Designing a minibinder against a beta-hydroxyacyl-ACP dehydratase

The target, a beta-hydroxyacyl-ACP dehydratase from a Cloacimonadota bacterium: MVRYIFIQNFQVSEDTNSLSATVSINKDFWVFKDHFPGFPIFPGALMVETLAQHCVALMMQKKDKESSVLPTLIQVDRAKFLEPVTPDCVLNISIKKEMEMYPNFKFLGEIHVNDRKVCSARLTMAFKDMGIGGGLDFMDFFLKGMS

The starting binder, 94 residues long: MPDFRGLPLRDKLAMLLMFAEMFLADYRRLAAEGKDPELRRELARKIAIAFDAKDRLEAGEPVDPNAFYPGLDPENPDPEVAQALIDRFRRELA

Here is the predicted structure of the unmutated complex.
């Protein structure tokens, strides 16, 4: 299930093995109402979600257009949250493919703010057959989220 | 529920392109196999909805999940027309 889209812009390397991106986080982002009132901190879980979404973007560069498989997060290893992230800021996202054994991929994801690393994780991603119905349901969910 | 209305326009358009590409590929595969006419019909409708949503977003208008792009038959689209629209859309986002 898609939760929230953290992709704003990105550039993929020519060999499609890496991605860099920026994501602006401002104080009006809805999560800061609950995390934490008067003391806004961008949650570590959303940092991991941000990395996973950019892994998806990288994987989609090479997706077979005639296939119903979609990238899915399988496992997160060694997630580190090195400094608190507070609004307003710009997240600098780096995704590097470390291993590919189709349908499985391993990535190193890093987030920097002001040239300091604030998060790193290793993510195992895989193409999974979600079926045509899964794709149709996802579009319906997306369209409703825009209405 | 996530509020997708806050996404940048480019990201919304990229999602619509992804849906259109994926559904056209599925449509072509099922049509070549002569299978699942109702599922093919649903794919065709979603492709047409994706392009209508693209036009509305570019015009600053609300998305209508039941409106079809007039250049595609939502019951039996010409796959070559749909592919041409996708190719143009991809170039615009490049």
């Amino acid at each position: 299930m898609v939760r929230y889209i953290f992709i704003q812009n990105f550039q993929v390397s020519e060999d499609t093995n890496s991605l860099s991106a920026t994501v602006s986080i401002n104080k009006d982002f809805w999560v800061f109402k609950d995390h934490f009132p008067g003391f806004p901190i961008f949650p570590g879980a959303l940092m991991v979600e941000t990395l996973a979404q950019h892994c998806v973007a990288l994987m989609m560069q090479k997706k077979d257009k005639e296939s119903s498989v979609l990238p899915t997060l399988i496992q997160v290893d060694r997630a580190k949250f090195l400094e608190p992230v507070t609004p307003d800021c710009v997240l600098n996202i780096s995704i590097k493919k470390e291993m590919e054994m189709y349908p499985n991929f391993k990535f190193l994801g890093e987030i920097h703010v002001n040239d300091r690393k604030v998060c790193s994780a290793r993510l195992t991603m895989a193409f999974k057959d979600m079926g045509i119905g899964g794709g149709l349901d996802f579009m319906d969910f997306f369209l409703k989220g825009m209405s | 529920m996530p509020d997708f209305r806050g996404l940048p326009l480019r990201d919304k358009l990229a999602m619509l392109l992804m849906f259109a590409e994926m559904f056209l590929a599925d449509y072509r595969r099922l049509a070549a196999e002569g299978k699942d006419p109702e599922l093919r019909r649903e794919l065709a409708r979603k492709i047409a909805i994706a392009f209508d949503a693209k036009d509305r977003l570019e015009a600053g208008e609300p998305v209508d999940p039941n409106a079809f792009y007039p250049g595609l038959d939502p019951e039996n689209p010409d796959p070559e027309v749909a592919q041409a629209l996708i190719d143009r859309f991809r170039r615009e986002l490049a």

The site centers on a greasy helical stretch of the target that includes I132, L136, F138, M139, F142, L143 and M146, with acidic D140 among them and M60 nearby. The binder lays its first two helices against this surface, and its N-terminal loop reaches the target's I5 and G145. Every structure and outcome here comes from computation, and no affinity has been measured. Mutations are always in the binder, and each design is built on and compared with the best design so far.

1. Problem: Is L43V, in helix 2, predicted to bind the target worse?

Solution: No, about equally. L43 packs against the target's I132 and L136, while the shorter valine only grazes them. A looser fit here seems to cost little. The starting design stays.

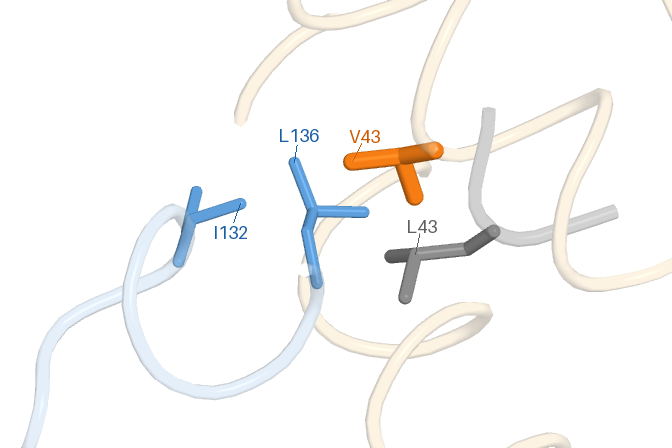
L43V beside target I132 and L136, with the old side chain gray, the new one orange and target residues blue. Here and below, any dashes link polar atoms that lie close in one sampled model; the text counts only contacts that most of the models share.

2. Problem: Is K46N in helix 2, with P65Y in a later loop, worth synthesizing for tighter binding?

Solution: No, it is predicted to bind worse. K46 lies along the target's L136 and M139 and forms a salt bridge with D140, and P65 rests on target L143. The variant cannot be placed reliably. Asparagine lacks lysine's reach and charge, a plausible cause, but the tyrosine may share the blame.

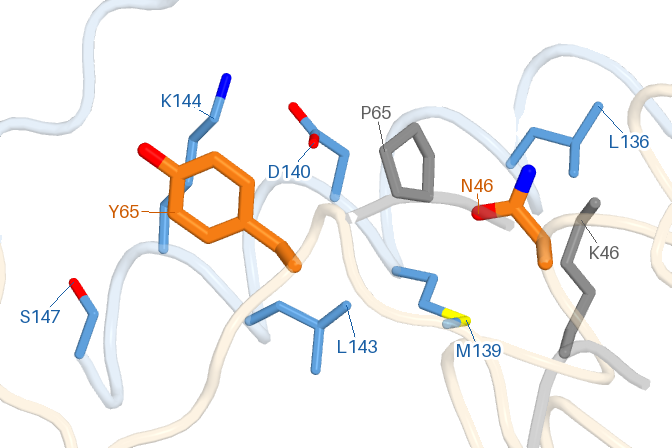
K46N and P65Y with target L136, M139, D140 and L143.

3. Problem: Would dropping M15L with F19Y, both in helix 1, mean missing a better binder?

Solution: No, predicted binding declines. Both original residues press on the target's F138 and F142, and F19 also meets M139. No dependable pose emerges. A hydroxyl may be unwelcome in this oily patch, or branched leucine may fit less well than flexible methionine.

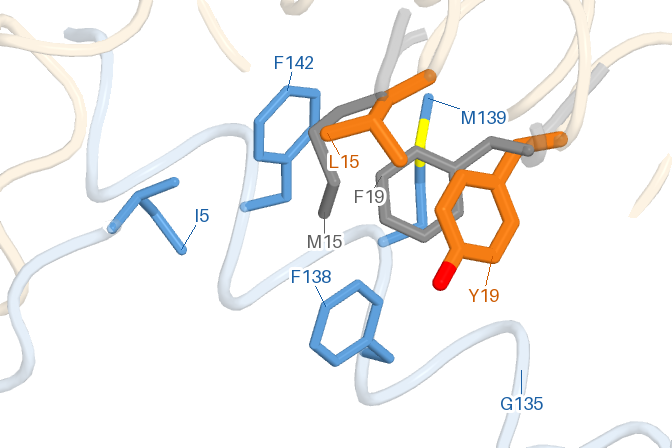
M15L and F19Y with target F138, M139 and F142.

4. Problem: With D3Q and G6P in the N-terminal loop, does the binder become less sticky?

Solution: No, it is predicted to become stickier. D3 only brushes target G145, and G6 has no steady partner. In the shifted pose, Q3 makes a backbone hydrogen bond with target E14, P6 grazes Q11, and the binder's F4 leaves target I5 and F141 for Q11, V12 and S13. Proline may stiffen the loop, and losing a negative charge may ease the approach to E14, but neither is tested alone. Both mutations carry forward.

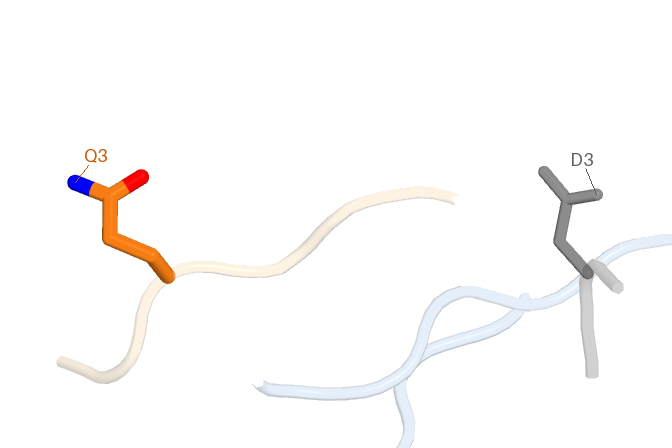
D3Q, with the old binder laid onto the new pose and no target residue close enough to draw.

5. Problem: Is F4A in that loop, with I49M in helix 2, expected to bind worse?

Solution: Yes, worse. F4 spreads over the target's Q11 to S13 and S18 to S20, where alanine keeps no steady contact. Position 49 trades target M139 for L143. Losing the ring is the likelier cause, though the pairing leaves that open.

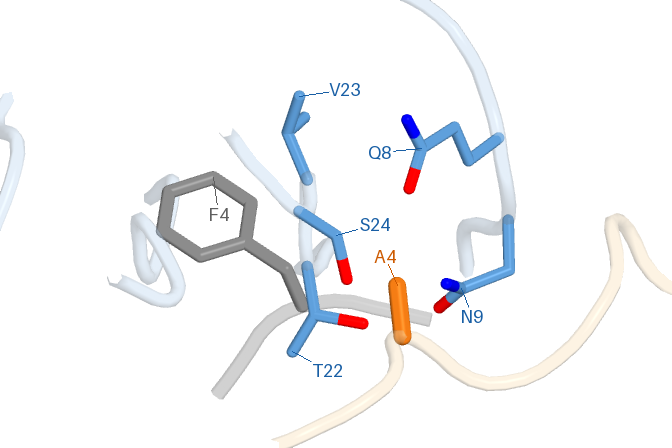
F4A with target Q8, N9, T22, V23 and S24, the old binder laid onto the new pose.

6. Problem: Is F23I, in helix 1, worth making for tighter binding?

Solution: Probably not, as predicted binding looks unchanged. Isoleucine gives up the target's G135 but still packs on L136 and M139, so the ring appears dispensable. F23 stays.

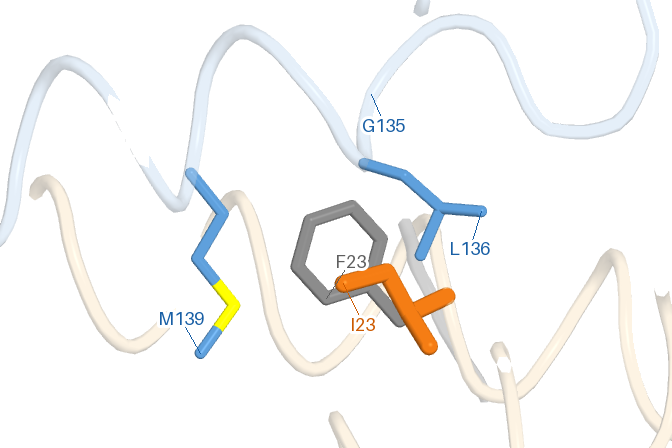
F23I with target G135, L136 and M139.

7. Problem: If we leave out F19T, in helix 1, do we miss a better binder?

Solution: No, predicted binding falls sharply. F19 nestles among the target's M60, F138, M139 and F142, and with threonine the model finds no convincing complex. This mutation stands alone, so position 19 matters. A small polar side chain presumably cannot fill that hydrophobic space.

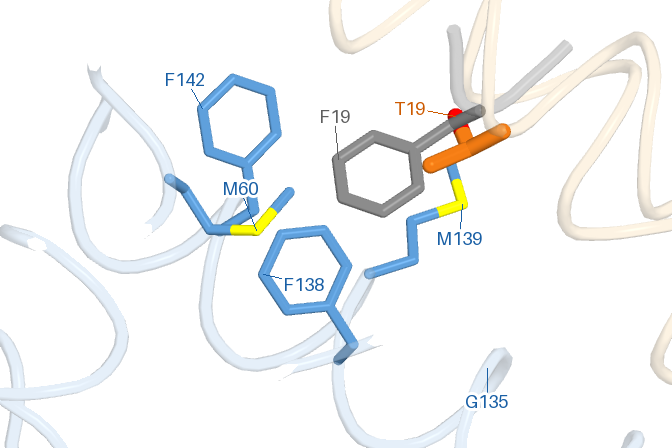
F19T with target M60, F138, M139 and F142.

8. Problem: Do R5Q in the N-terminal loop and L57I in helix 2 make the binder less sticky?

Solution: Yes, less sticky in the prediction. R5 forms a salt bridge with target E14 and a backbone hydrogen bond with V12. Neutral Q5 lies against target Q8 instead, and the binder's F4 leaves Q11 to S13 as the pose shifts. Position 57 keeps target M146, so suspicion falls on the lost charge.

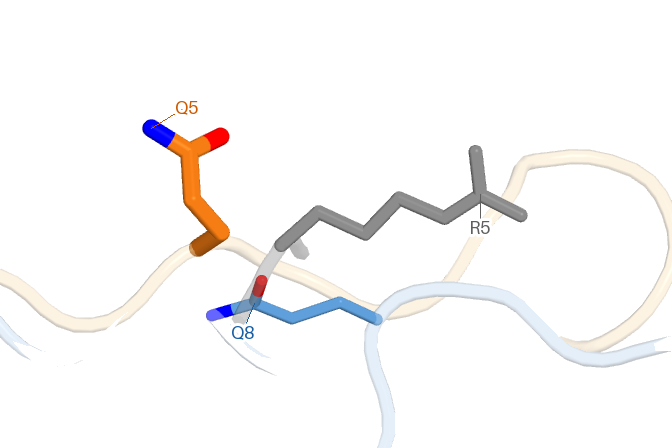
R5Q with target Q8, the old binder laid onto the new pose.

9. Problem: Is P6T in the N-terminal loop, with M15V in helix 1, predicted to bind worse?

Solution: Yes, worse. T6 swaps proline's light touch on target Q11 for a hydrogen bond to the Q8 backbone, while V15 keeps target F142 but loses M60. The pose moves, and the binder's F4 returns toward target F142 and G145. A floppier loop or a shorter side chain could be responsible.

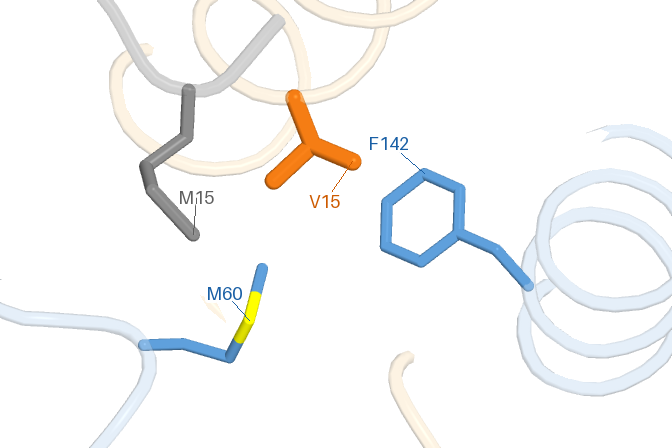
M15V with target M60 and F142.

10. Problem: Does R5S in the N-terminal loop, with M18R in helix 1, merit synthesis?

Solution: No, it is expected to bind worse. S5 loses the bonds to target V12 and E14, and the binder's F4 again slips off Q11 to S13. M18 packs on the target's M60, K63 and K65, whereas arginine hardly reaches M60 and K65. A lost charge pair and repulsion from those lysines could both contribute.

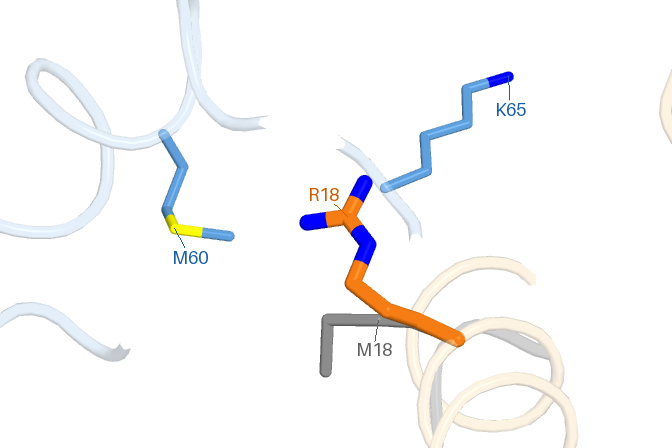
M18R with target M60 and K65, the old binder laid onto the new pose.

11. Problem: Would skipping the loop mutation P65K cost us a better binder?

Solution: No, predicted binding is about the same. The binder's P65 now only skims target L143, and lysine finds no lasting partner, so little seems at stake. P65 stays.

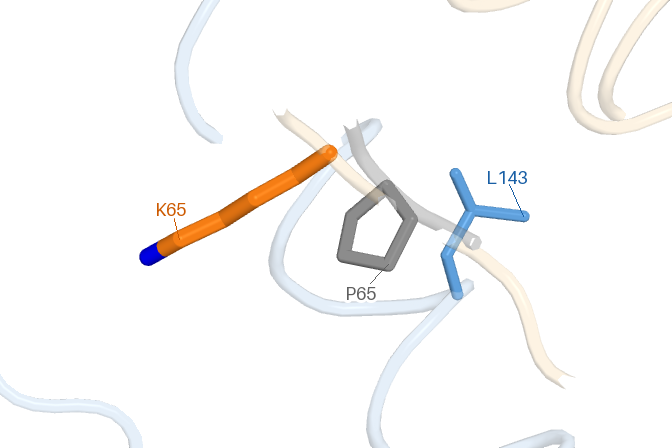
P65K with target L143.

12. Problem: With R5K in the N-terminal loop and A14E in helix 1, is the binder less sticky?

Solution: No, it is modelled as equally sticky. K5 preserves the backbone bond to target V12 and the salt bridge with target E14, supporting the idea that positive charge matters here. The binder's position 14 only brushes target K65 either way. Neither mutation is kept.

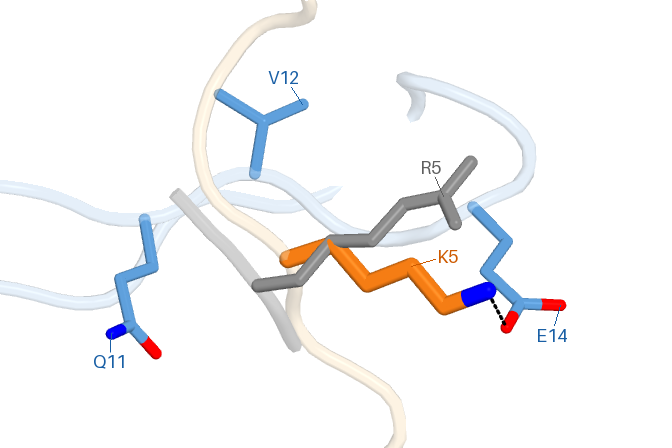
R5K with target Q11, V12 and E14.

13. Problem: Is K46R, in helix 2, expected to bind worse?

Solution: No, about equally. Arginine, like lysine, lies along the target's L136 and M139 and pairs with D140. Either long, positive side chain seems to serve, and K46 stays.

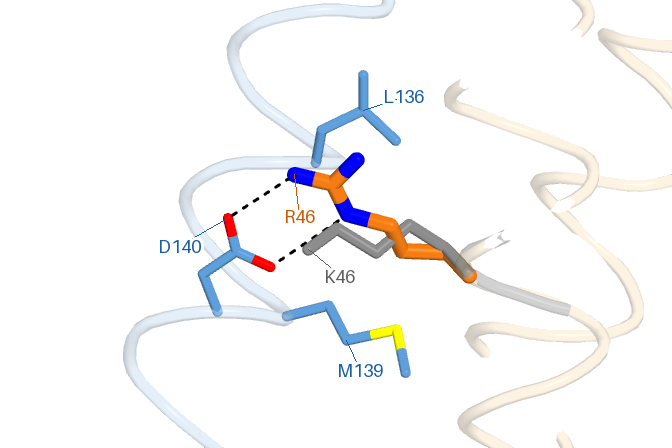
K46R with target L136, M139 and D140, the old binder laid onto the new pose.

14. Problem: Is F23Q, in helix 1, worth synthesizing?

Solution: Probably not, since computed binding barely changes. Glutamine loses target G135 and only grazes L136 and M139. With isoleucine also tolerated, position 23 appears to contribute less than its packing suggests. F23 stays.

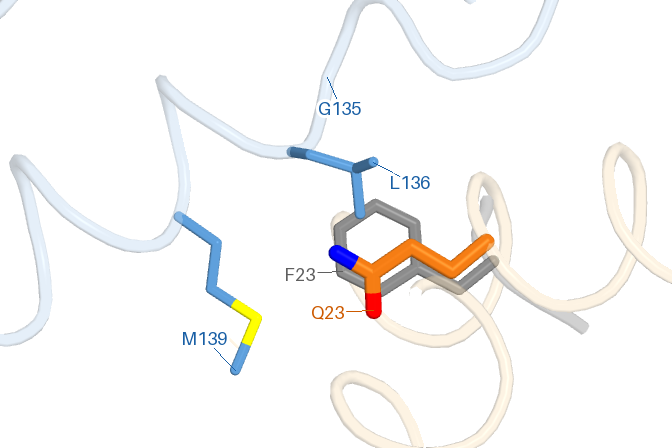
F23Q with target G135, L136 and M139.

15. Problem: Would discarding L16F with F19Q, both in helix 1, mean losing a better binder?

Solution: No, predicted binding is far worse. L16 rests on the target's F142 and M146, beside F19 in its hydrophobic seat, and the variant has no trustworthy pose. A polar residue at 19 could explain this, as with threonine, so L16F cannot be judged separately.

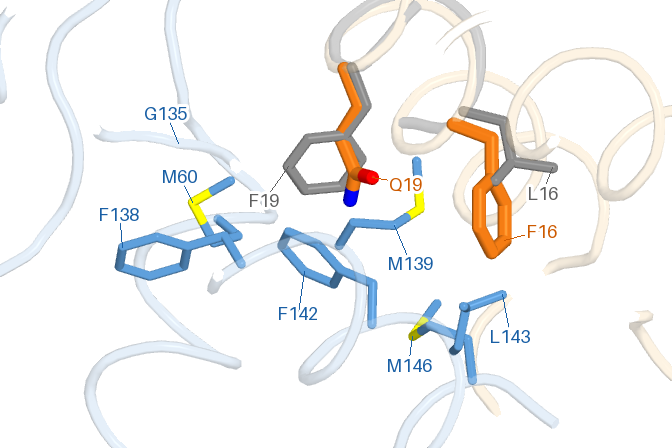
L16F and F19Q with target M60, F138, M139, F142 and M146.

16. Problem: Do D26E in helix 1 and E42K in helix 2 leave the binder less sticky?

Solution: No, it is predicted to become much stickier. E26 keeps target I132 but loses aspartate's hydrogen bond to the G133 backbone, and K42 lets go of target L136. These contacts do not explain the gain. Elsewhere, the binder's F4 moves to target F10, R5 bonds to the target's E14 backbone, and L7 reaches target M60. Both mutations carry forward, sharing the credit.

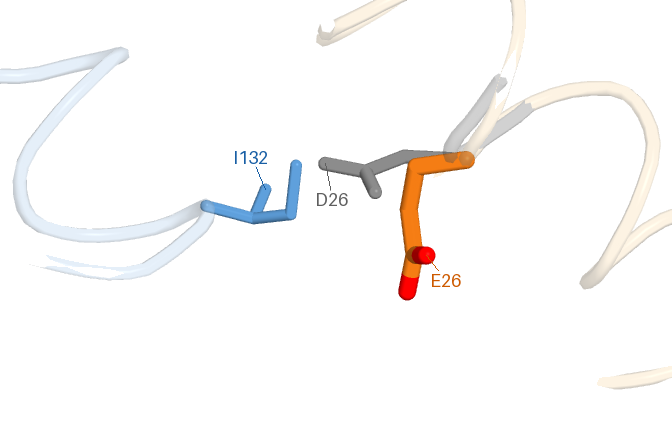
D26E with target I132, the old binder laid onto the new pose.

17. Problem: Is Q3S, in the N-terminal loop, predicted to bind worse?

Solution: Yes, far worse. Q3 lightly touches the target's Q11 to E14, while serine packs on E14 and hydrogen-bonds with it. Yet the binder's F4 loses target F10, and L7 loses target M60. The new bonds may hold the loop in a poorer arrangement.

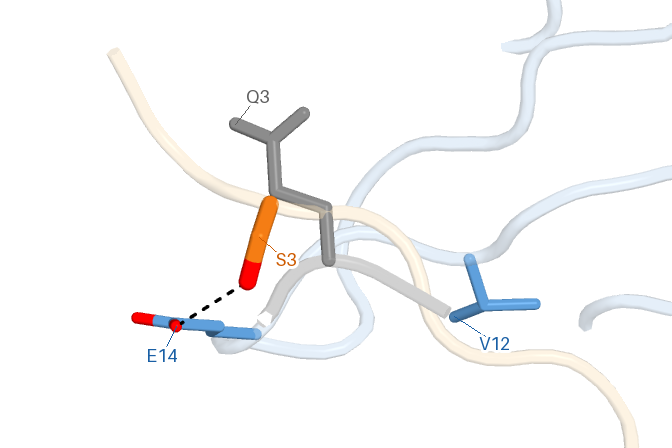
Q3S with target V12 and E14.

18. Problem: Is L16Y, in helix 1, worth making for tighter binding?

Solution: Yes, it is predicted to bind better. L16 by now only grazes target L143. Tyrosine packs on the target's M139, F142 and L143 and hydrogen-bonds to S147, whose backbone also gains a bond from the binder's K12. The ring likely fills spare hydrophobic space while its hydroxyl finds a polar partner. The mutation is kept.

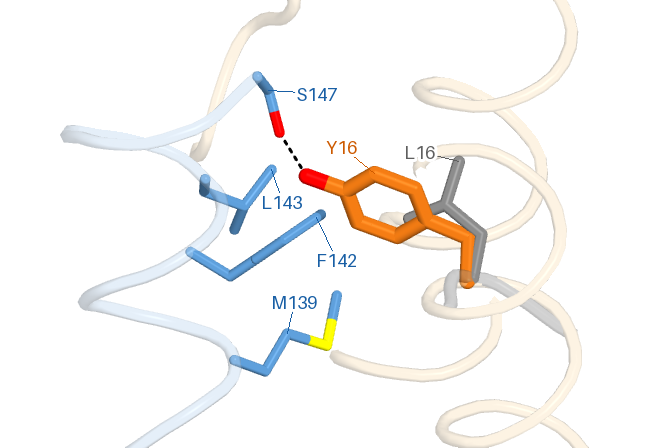
L16Y with target M139, F142, L143 and S147.

The best design overall carries D3Q, G6P, L16Y, D26E and E42K, and is predicted to bind far better than the start, with a confidently modelled interface: MPQFRPLPLRDKLAMYLMFAEMFLAEYRRLAAEGKDPELRRKLARKIAIAFDAKDRLEAGEPVDPNAFYPGLDPENPDPEVAQALIDRFRRELA

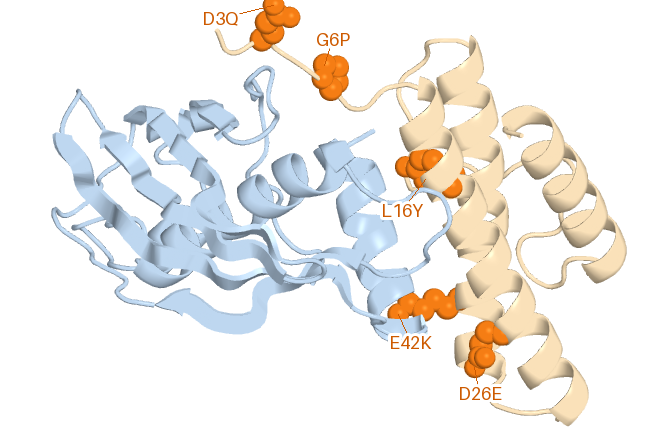
The final complex, with the target pale blue, the binder pale orange and side chains that differ from the start as orange spheres.

What does this target want? The predictions favor large hydrophobic side chains against its F138, M139, F142 and L143: phenylalanine at binder position 19, tyrosine at 16 and, less certainly, methionine at 15. They favor long positive residues at 46, facing target D140, and at 5, near target E14, although the evidence for needing those charges comes from paired mutations. In the N-terminal loop they favor Q3, F4 and P6 together, and in the helices E26 paired with K42. Positions 23, 43 and 65 tolerate the single substitutions tried. They disfavor polar replacements for F19 and serine at 3, where extra hydrogen bonds accompany much weaker predicted binding.